# Substitutions in a minibinder against eukaryotic translation initiation factor 5A

The target was eukaryotic translation initiation factor 5A from *Cryptococcus amylolentus*.

Target sequence: MDEIQEQDFESAQSTADGTLLMQCSALQQGDYVAIQGRPCKIIEVSTSQPDENGETEVHLVAIDIFTGKTLEATSLSNETMESPIVTRQDYQILDTDSDDGYLILRDSKGGDRQDIRIPAGDLGQQIIEKEGKDLIVTVLGAMGEEQVMSYREGKV

Starting binder sequence: QSSLDFSYDTLVSPMLGTYGGQADARALYYLAKDELEYQVEQGNITEEEAEEMLEEFKEYLEQ

Predicted structure:
Amino acid sequence: MDEIQEQDFESAQSTADGTLLMQCSALQQGDYVAIQGRPCKIIEVSTSQPDENGETEVHLVAIDIFTGKTLEATSLSNETMESPIVTRQDYQILDTDSDDGYLILRDSKGGDRQDIRIPAGDLGQQIIEKEGKDLIVTVLGAMGEEQVMSYREGKV
Amino acid sequence: QSSLDFSYDTLVSPMLGTYGGQADARALYYLAKDELEYQVEQGNITEEEAEEMLEEFKEYLEQ
């Protein structure tokens, strides 16, 4: 494992949108980057040879973490890009509000929330069908967006 | 089946429905890997269990 560049860590700046400002050259596979306003996970990084001015282009291929859509971006290596702060948090399902399409969730500290939607598709159907069982959901969050991504049986 | 199959069905298999036709196989693999790494960090599954589930998913996707 190569040593992490510690001196650049303290110069990182967060934005109001929950992102960190990073030089494009610092981004690697597995990092997150905002492309077209979408929080994405980088899966490929390609770098050009320096041009006549000594400038290097970086091409990123990344996946929108909420939709799964592949997005691409090209930037100069010394340009600044936004790297979303991505969170996961587990919640106990207390109930579902089928009329409005929301979950009633409790975090590990006993705080409740009712603003997370029942996920679409089969995931949401499974959660609804297992109403009454002890289920824990994992909520993915980035750039102001939150979505249930998985569940398991159990109590927090 | 085993408790590993149950965890696969709740942690990994939902990726197929969540992302629908938007995600290709490579995208699904990395998104599942991300979720499984979180679950290992939380202590809900072992690293060995996560590796087995991810390999099973990879084999499914390569069909």

Every structure and effect described here was predicted, and none was measured.

## Round 1: T10->L, L31->A, E35->S

In the starting binder, T10 hydrogen-bonded to the backbone of target Y151, L31 lay against target I63 and I65, and E35 formed a salt bridge with target R88 and a hydrogen bond with S150. The variant scored far below the start, which remained the working design. The binder shifted, L10 and A31 had no steady partners, and S35 only grazed target S150. Lost polar bonds and reduced hydrophobic packing probably both contributed.

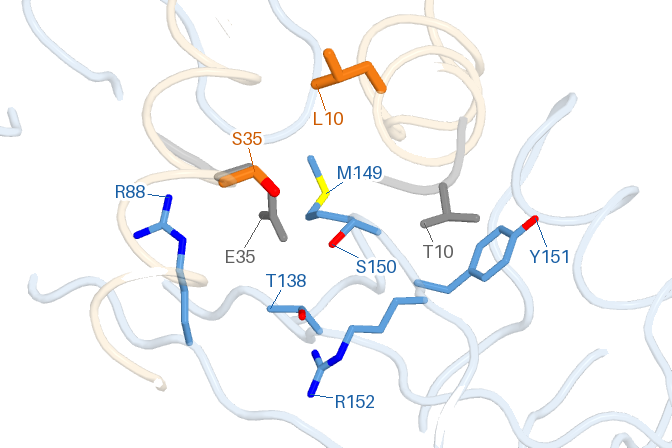
E35->S and T10->L near target R88, S150 and Y151, with old side chains gray, new ones orange and target residues blue. Here and below, any dashes link polar atoms that lie close in one sampled model; the text counts only contacts that most of the models share.

## Round 2: L11->N, Q22->K, E35->L

Binder L11 had brushed target S150 and Y151, Q22 had skimmed target T67 to K69, and E35 had paired with target R88. Predicted affinity decreased sharply, and the binder could not be placed reliably. Leucine cannot keep the salt bridge, and a lysine beside target K69 may have added repulsion.

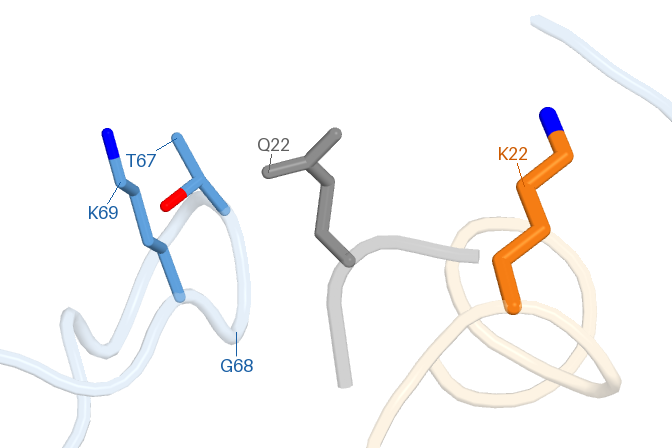
Q22->K, overlaid on the earlier pose, beside target T67, G68 and K69.

## Round 3: L11->W, R26->E, Q42->V

On the binder's second helix, R26 had rested on target I43 and paired with E44, while binder L11 and Q42 made only marginal contacts. Computed binding went down. None of the new side chains gained a firm contact, and binder T10 lost its backbone-to-backbone bond with target Y151. Reversing the charge that faced target E44 was a plausible cause.

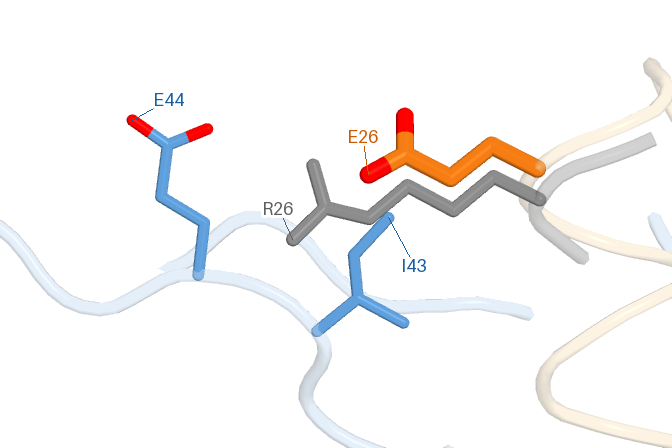
R26->E beside target I43 and E44.

## Round 4: R26->W, E35->L, Q39->K

Binder R26 and E35 had formed salt bridges with target E44 and R88, respectively, and binder Q39 had hydrogen-bonded to target T138. This combination scored far below the working design. No dependable pose emerged, possibly because two charge pairs that oriented the second helix were removed together.

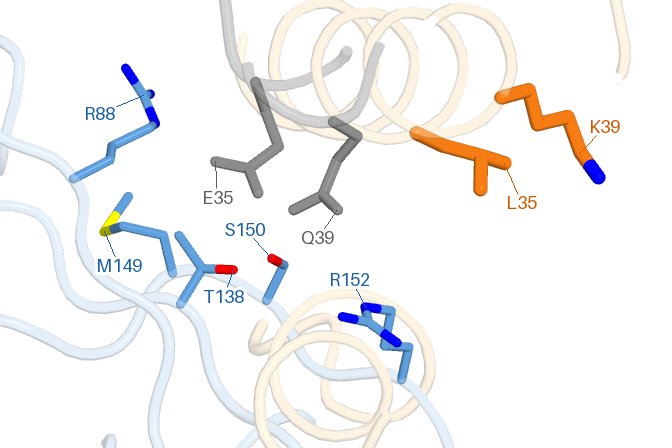
E35->L and Q39->K, overlaid on the earlier pose, near target R88, T138 and S150.

## Round 5: Y19->H, Q22->V, Q42->Y

On the binder's first helix, Y19 had hydrogen-bonded to the backbone of target I65 and nestled against F66, T67, G68 and M149. Binder Q22 and Q42 were peripheral. A large decrease in predicted affinity followed. The pose moved and H19 retained only target T67, although Y42 now leaned on target D90. Histidine was probably too short to reproduce tyrosine's packing and hydrogen bond.

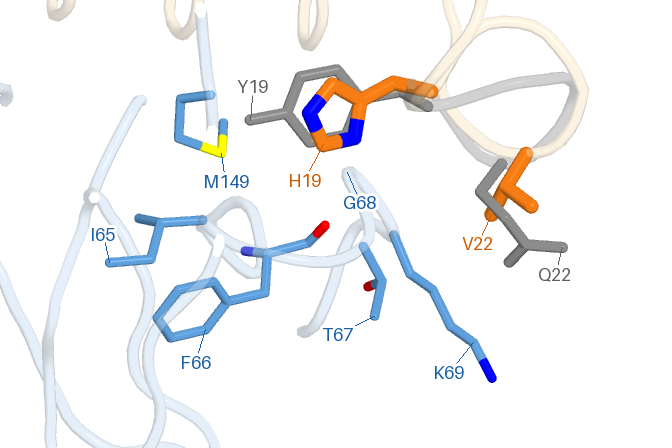
Y19->H and Q22->V with target I65 to K69 and M149.

## Round 6: T18->L, Q22->L, Y38->R

Binder Y38 had lain across target R88, D90 and T138, hydrogen-bonding to both the side chain and backbone of D90. Binder T18 and Q22 had touched the target only lightly. Computed binding went down steeply, and the binder's placement became uncertain. Arginine may have been a poor replacement for an aromatic ring next to the positive target R88.

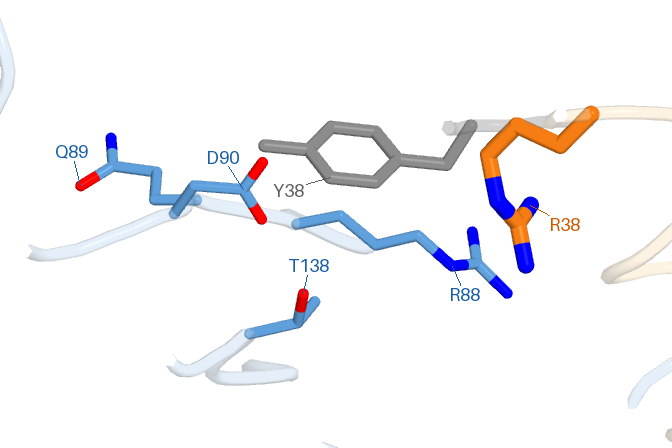
Y38->R with target R88, Q89, D90 and T138.

## Round 7: T10->L, A27->I, D34->M

Binder T10 had bonded to target Y151, and A27 had sat against target I63. Binder D34 had formed salt bridges with target K41 and R88 and a hydrogen bond with Y32. The variant scored far below the working design and yielded no trustworthy pose. Methionine removed a charge suited to this basic patch, and isoleucine may have crowded the space that alanine occupied.

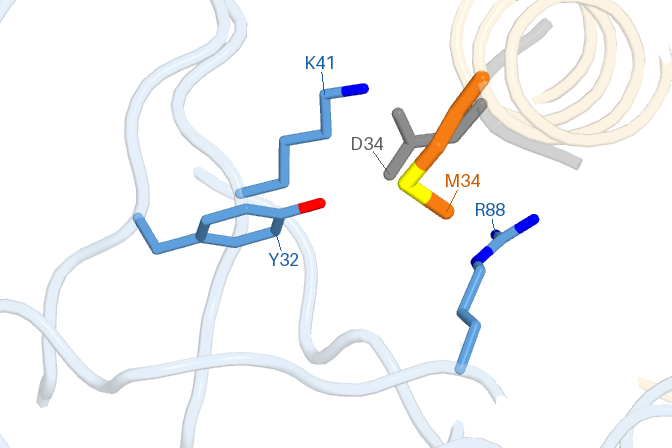
D34->M with target Y32, K41 and R88.

## Round 8: S13->N, T18->A, N44->V

Binder S13 had lacked a steady contact, T18 had grazed target L123, Q147 and M149, and N44, in a loop, had hydrogen-bonded to target R152. Predicted affinity increased, and this variant became the working design.

N13 made a backbone hydrogen bond with target Q126, A18 settled against target M149, and V44 kept contact with target R152. Binder G17 gained a backbone bond with target L123, while binder P14 met target Y151 and T10 lost its hold there. The smaller residue at position 18 may have let the first helix seat differently, but no substitution was tested alone.

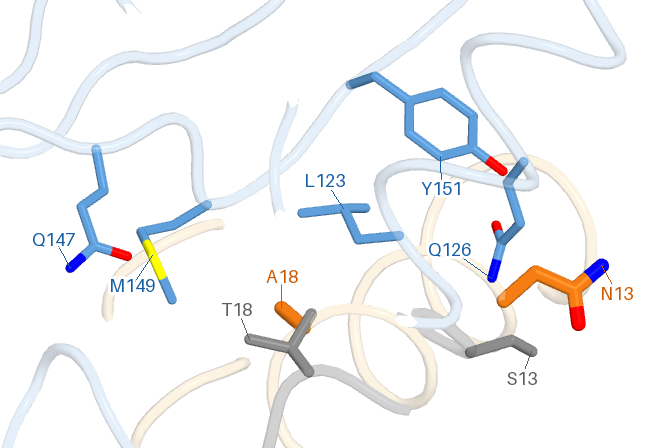
T18->A and S13->N near target L123, Q126 and M149.

## Round 9: Y19->T, Q22->R, D34->E

Binder Y19 had contacted target I65 to G68 and M149, with binder Q22 at the edge of that site, and D34 had bridged target K41 and R88. Computed binding went far down from that of the new working design. In a shifted pose, neither T19 nor R22 held a contact, and E34 kept a salt bridge only with target K41. Because E34 stayed engaged, the missing aromatic ring seemed the likelier cause.

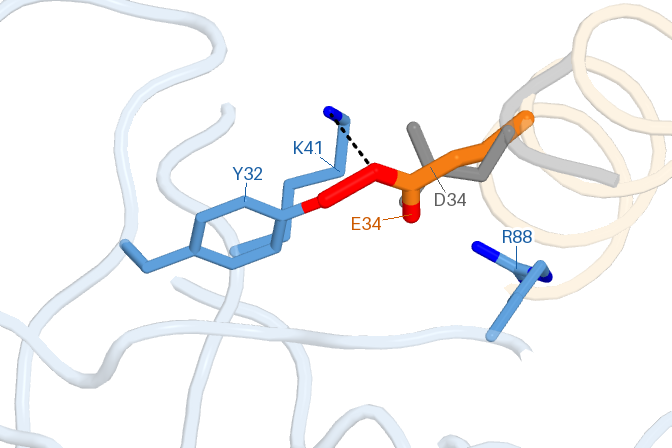
D34->E with target Y32, K41 and R88.

## Round 10: D9->E, A27->G, Q39->E

Binder D9 had brushed target Y151, A27 had rested on target I63, and Q39 by now had no steady partner. Predicted affinity decreased greatly. E9 made no lasting contact, G27 scarcely reached target I43 and I63, and E39 paired with target R152 but also approached the acidic D90. That repulsion, together with glycine's poor packing and low helix propensity, could explain the loss.

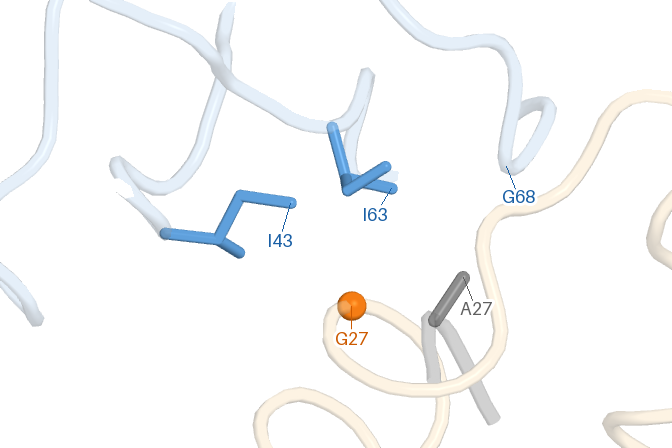
A27->G near target I43, I63 and G68.

## Round 11: G17->I, Q22->S, R26->I

Binder G17 had shared a backbone hydrogen bond with target L123, Q22 had skimmed target T67 to K69, and R26 had paired with target E44. The result scored below the working design. I17 pressed against target D122, L123 and Q126, and S22 met target K69, but I26 made only glancing contacts. The added packing apparently did not repay the lost backbone bond and salt bridge.

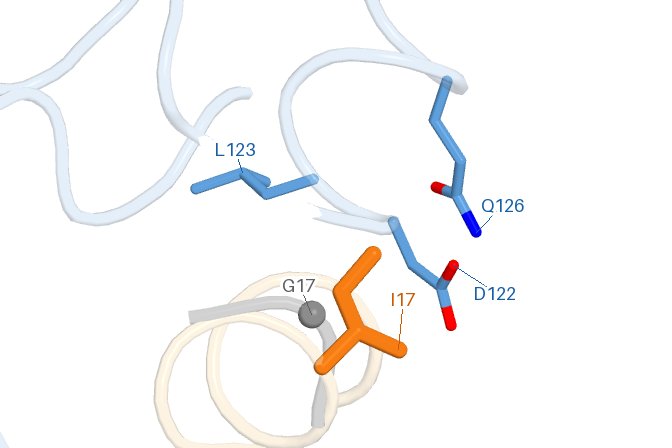
G17->I with target D122, L123 and Q126.

## Round 12: Y19->L, A27->M, E35->H

Binder Y19 had spanned target I65 to G68 and M149, A27 had touched target I63, and E35 had bonded to target R88 and S150. Computed binding went down by a wide margin. The binder moved, leaving L19 with only target G68. M27 reached target I43 and I63, and H35 kept a bond to target S150 without the salt bridge. Hydrophobicity alone seemed insufficient at position 19, though the other substitutions may have contributed.

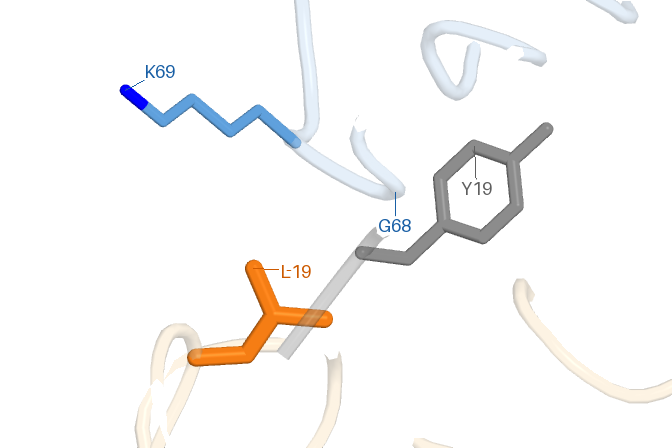
Y19->L near target G68 and K69, with the old binder overlaid on the new pose.

## Round 13: A23->R, Y30->S, Q42->L

Binder A23, in the loop between the helices, had touched target G68, Y30 had lain on target I43, and Q42 had grazed target D90. Predicted affinity was essentially unchanged, and the working design was kept. R23 had no steady partner, L42 stayed marginal, and S30 hydrogen-bonded to target K41. Binder Q22 also bonded to the backbone of target G68, so new polar contacts may have offset the lost packing.

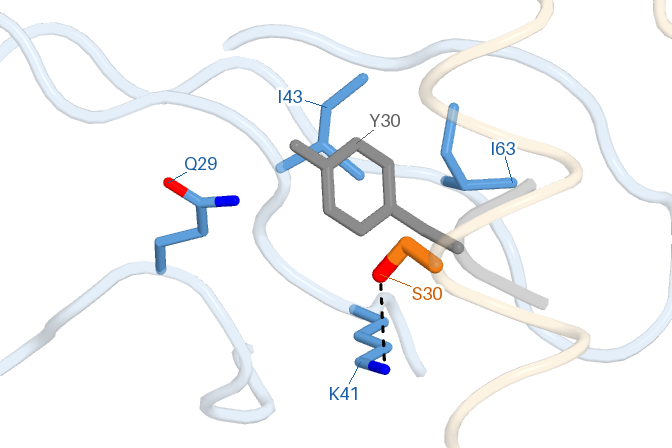
Y30->S with target Q29, K41, I43 and I63.

## Round 14: A18->V, Y38->W, Q42->L

Binder A18 had sat against target M149, while Y38 had hydrogen-bonded to target D90, which binder Q42 only brushed. The variant scored far below the working design. W38 still covered target R88 and T138 but lost D90, and L42 remained peripheral. V18 contacted target L123 and M149, yet binder N13 and G17 lost their backbone bonds to the target. The missing tyrosine hydroxyl and the extra bulk at position 18 were both plausible causes.

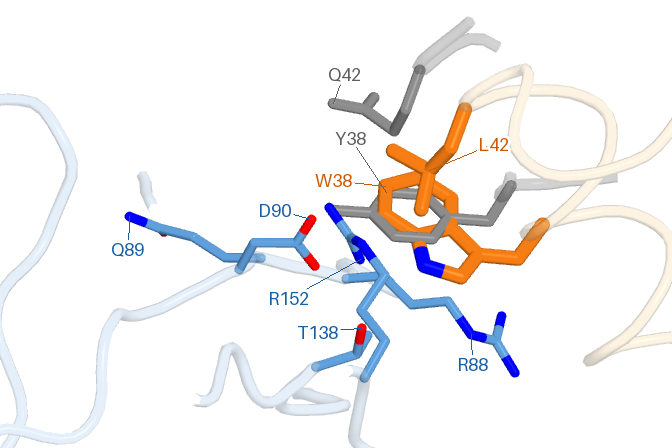
Y38->W and Q42->L near target R88, D90, T138 and R152.

## Round 15: L4->E, D9->E, P14->V

Near the binder's N terminus, L4 had made no steady contact, D9 had grazed target Y151, and P14 had rested against that same residue. Computed binding went up, and all three substitutions entered the working design.

V14 contacted both target S150 and Y151, and binder D5 gained a backbone-to-backbone bond with target E153. Neither new glutamate had a steady partner. Binder A18 lost target M149, and binder Y38 lost its bond to the backbone of target D90. Replacing a helical proline may have improved the fit along the target strand, although the glutamates could have helped indirectly.

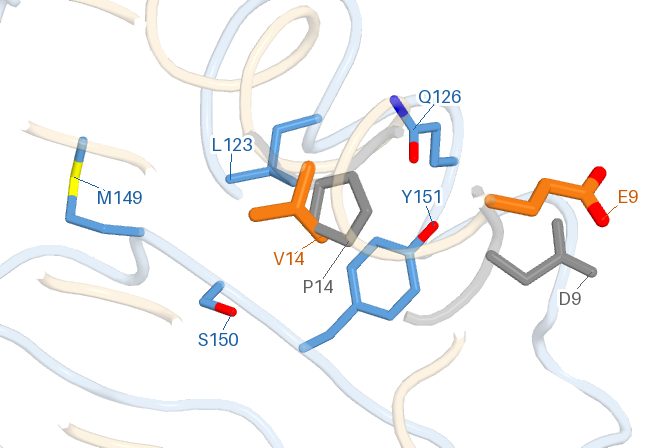
P14->V and D9->E near target M149, S150 and Y151.

## Round 16: T10->V, Y19->V, V44->S

Binder T10 now only brushed target Y151, Y19 still held target I65 to G68 and M149, and V44 lay against target R152. Predicted affinity decreased markedly relative to the updated working design. V10 and V19 had no steady contacts, and binder D5 lost its bond to target E153. S44 hydrogen-bonded to target R152, which probably could not compensate for the vacated tyrosine site.

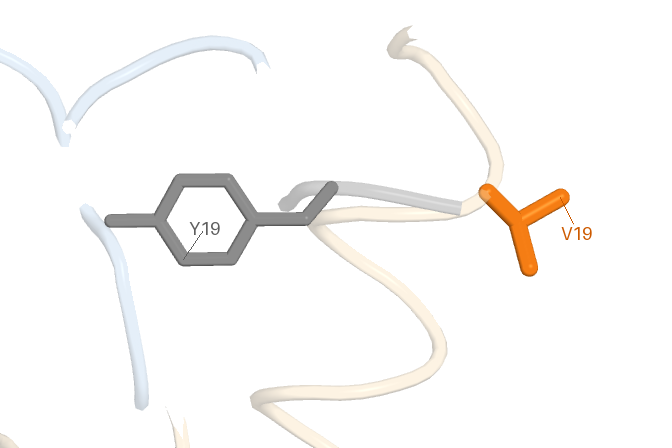
Y19->V, with the old binder overlaid on the new pose and no target residue close enough to draw.

## Round 17: D34->L, E35->M, Q42->E

Binder D34 had paired with target K41, E35 had hydrogen-bonded to target S150, and Q42 had lightly touched target D90. The variant scored far below the working design and could not be positioned with confidence. Two hydrophobic side chains probably suited this polar surface poorly, and E42 may have been repelled by target D90.

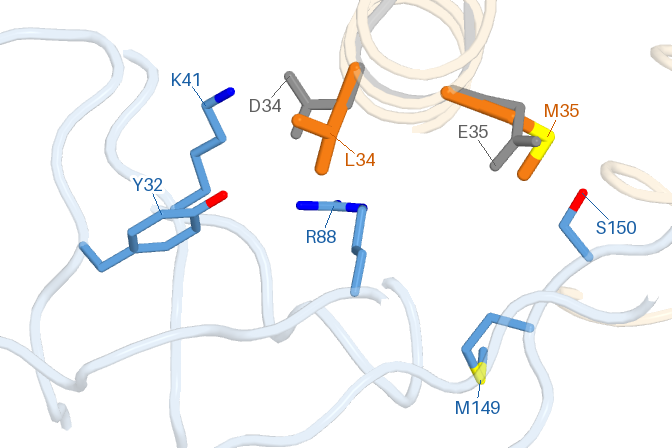
E35->M and D34->L, overlaid on the earlier pose, near target K41, R88 and S150.

## Final design: L4->E, D9->E, S13->N, P14->V, T18->A, N44->V

The best design combined the substitutions of rounds 8 and 15. It scored far above the start, and its interface was predicted with confidence.

Final binder sequence: QSSEDFSYETLVNVMLGAYGGQADARALYYLAKDELEYQVEQGVITEEEAEEMLEEFKEYLEQ

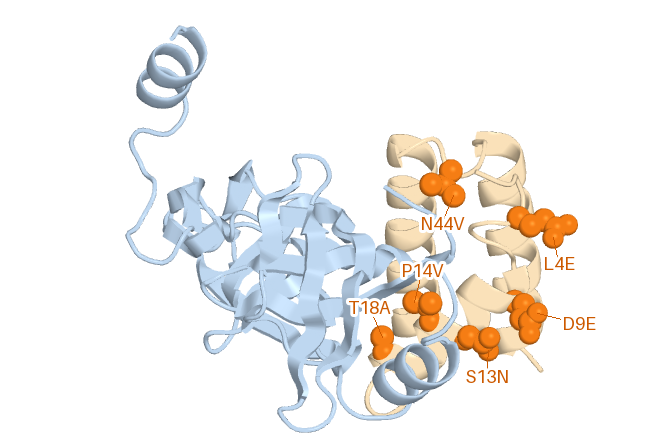
The final complex, with the target pale blue, the binder pale orange and side chains that differ from the start as orange spheres.

## What the predictions favored

Because substitutions were always made in groups, the preferences at single positions are inferences. The predictions favored two binder tyrosines that combined ring packing with hydrogen bonding: Y19 against target I65 to G68 and M149, and Y38 against target R88, D90 and T138. They also favored acidic D34 and E35 on the binder, facing target K41, R88 and S150. Every variant that altered one of these four positions scored far below its working design, including those with conservative replacements.

Elsewhere on the second helix, the favored pattern was a positive R26 opposite target E44, with a small A27 and a hydrophobic L31 on target I63. Binder positions 23, 30 and 42 tolerated one joint change.

Gains in predicted affinity came from sets that left these anchors intact and mostly altered the first helix. They placed binder V14 against target S150 and Y151, put a small alanine at binder position 18, and added backbone hydrogen bonds with target L123, Q126 and E153. The predictions argued against replacing either tyrosine, exchanging the charged anchors for hydrophobic residues, placing glycine at position 27, or adding bulk at positions 17 and 18.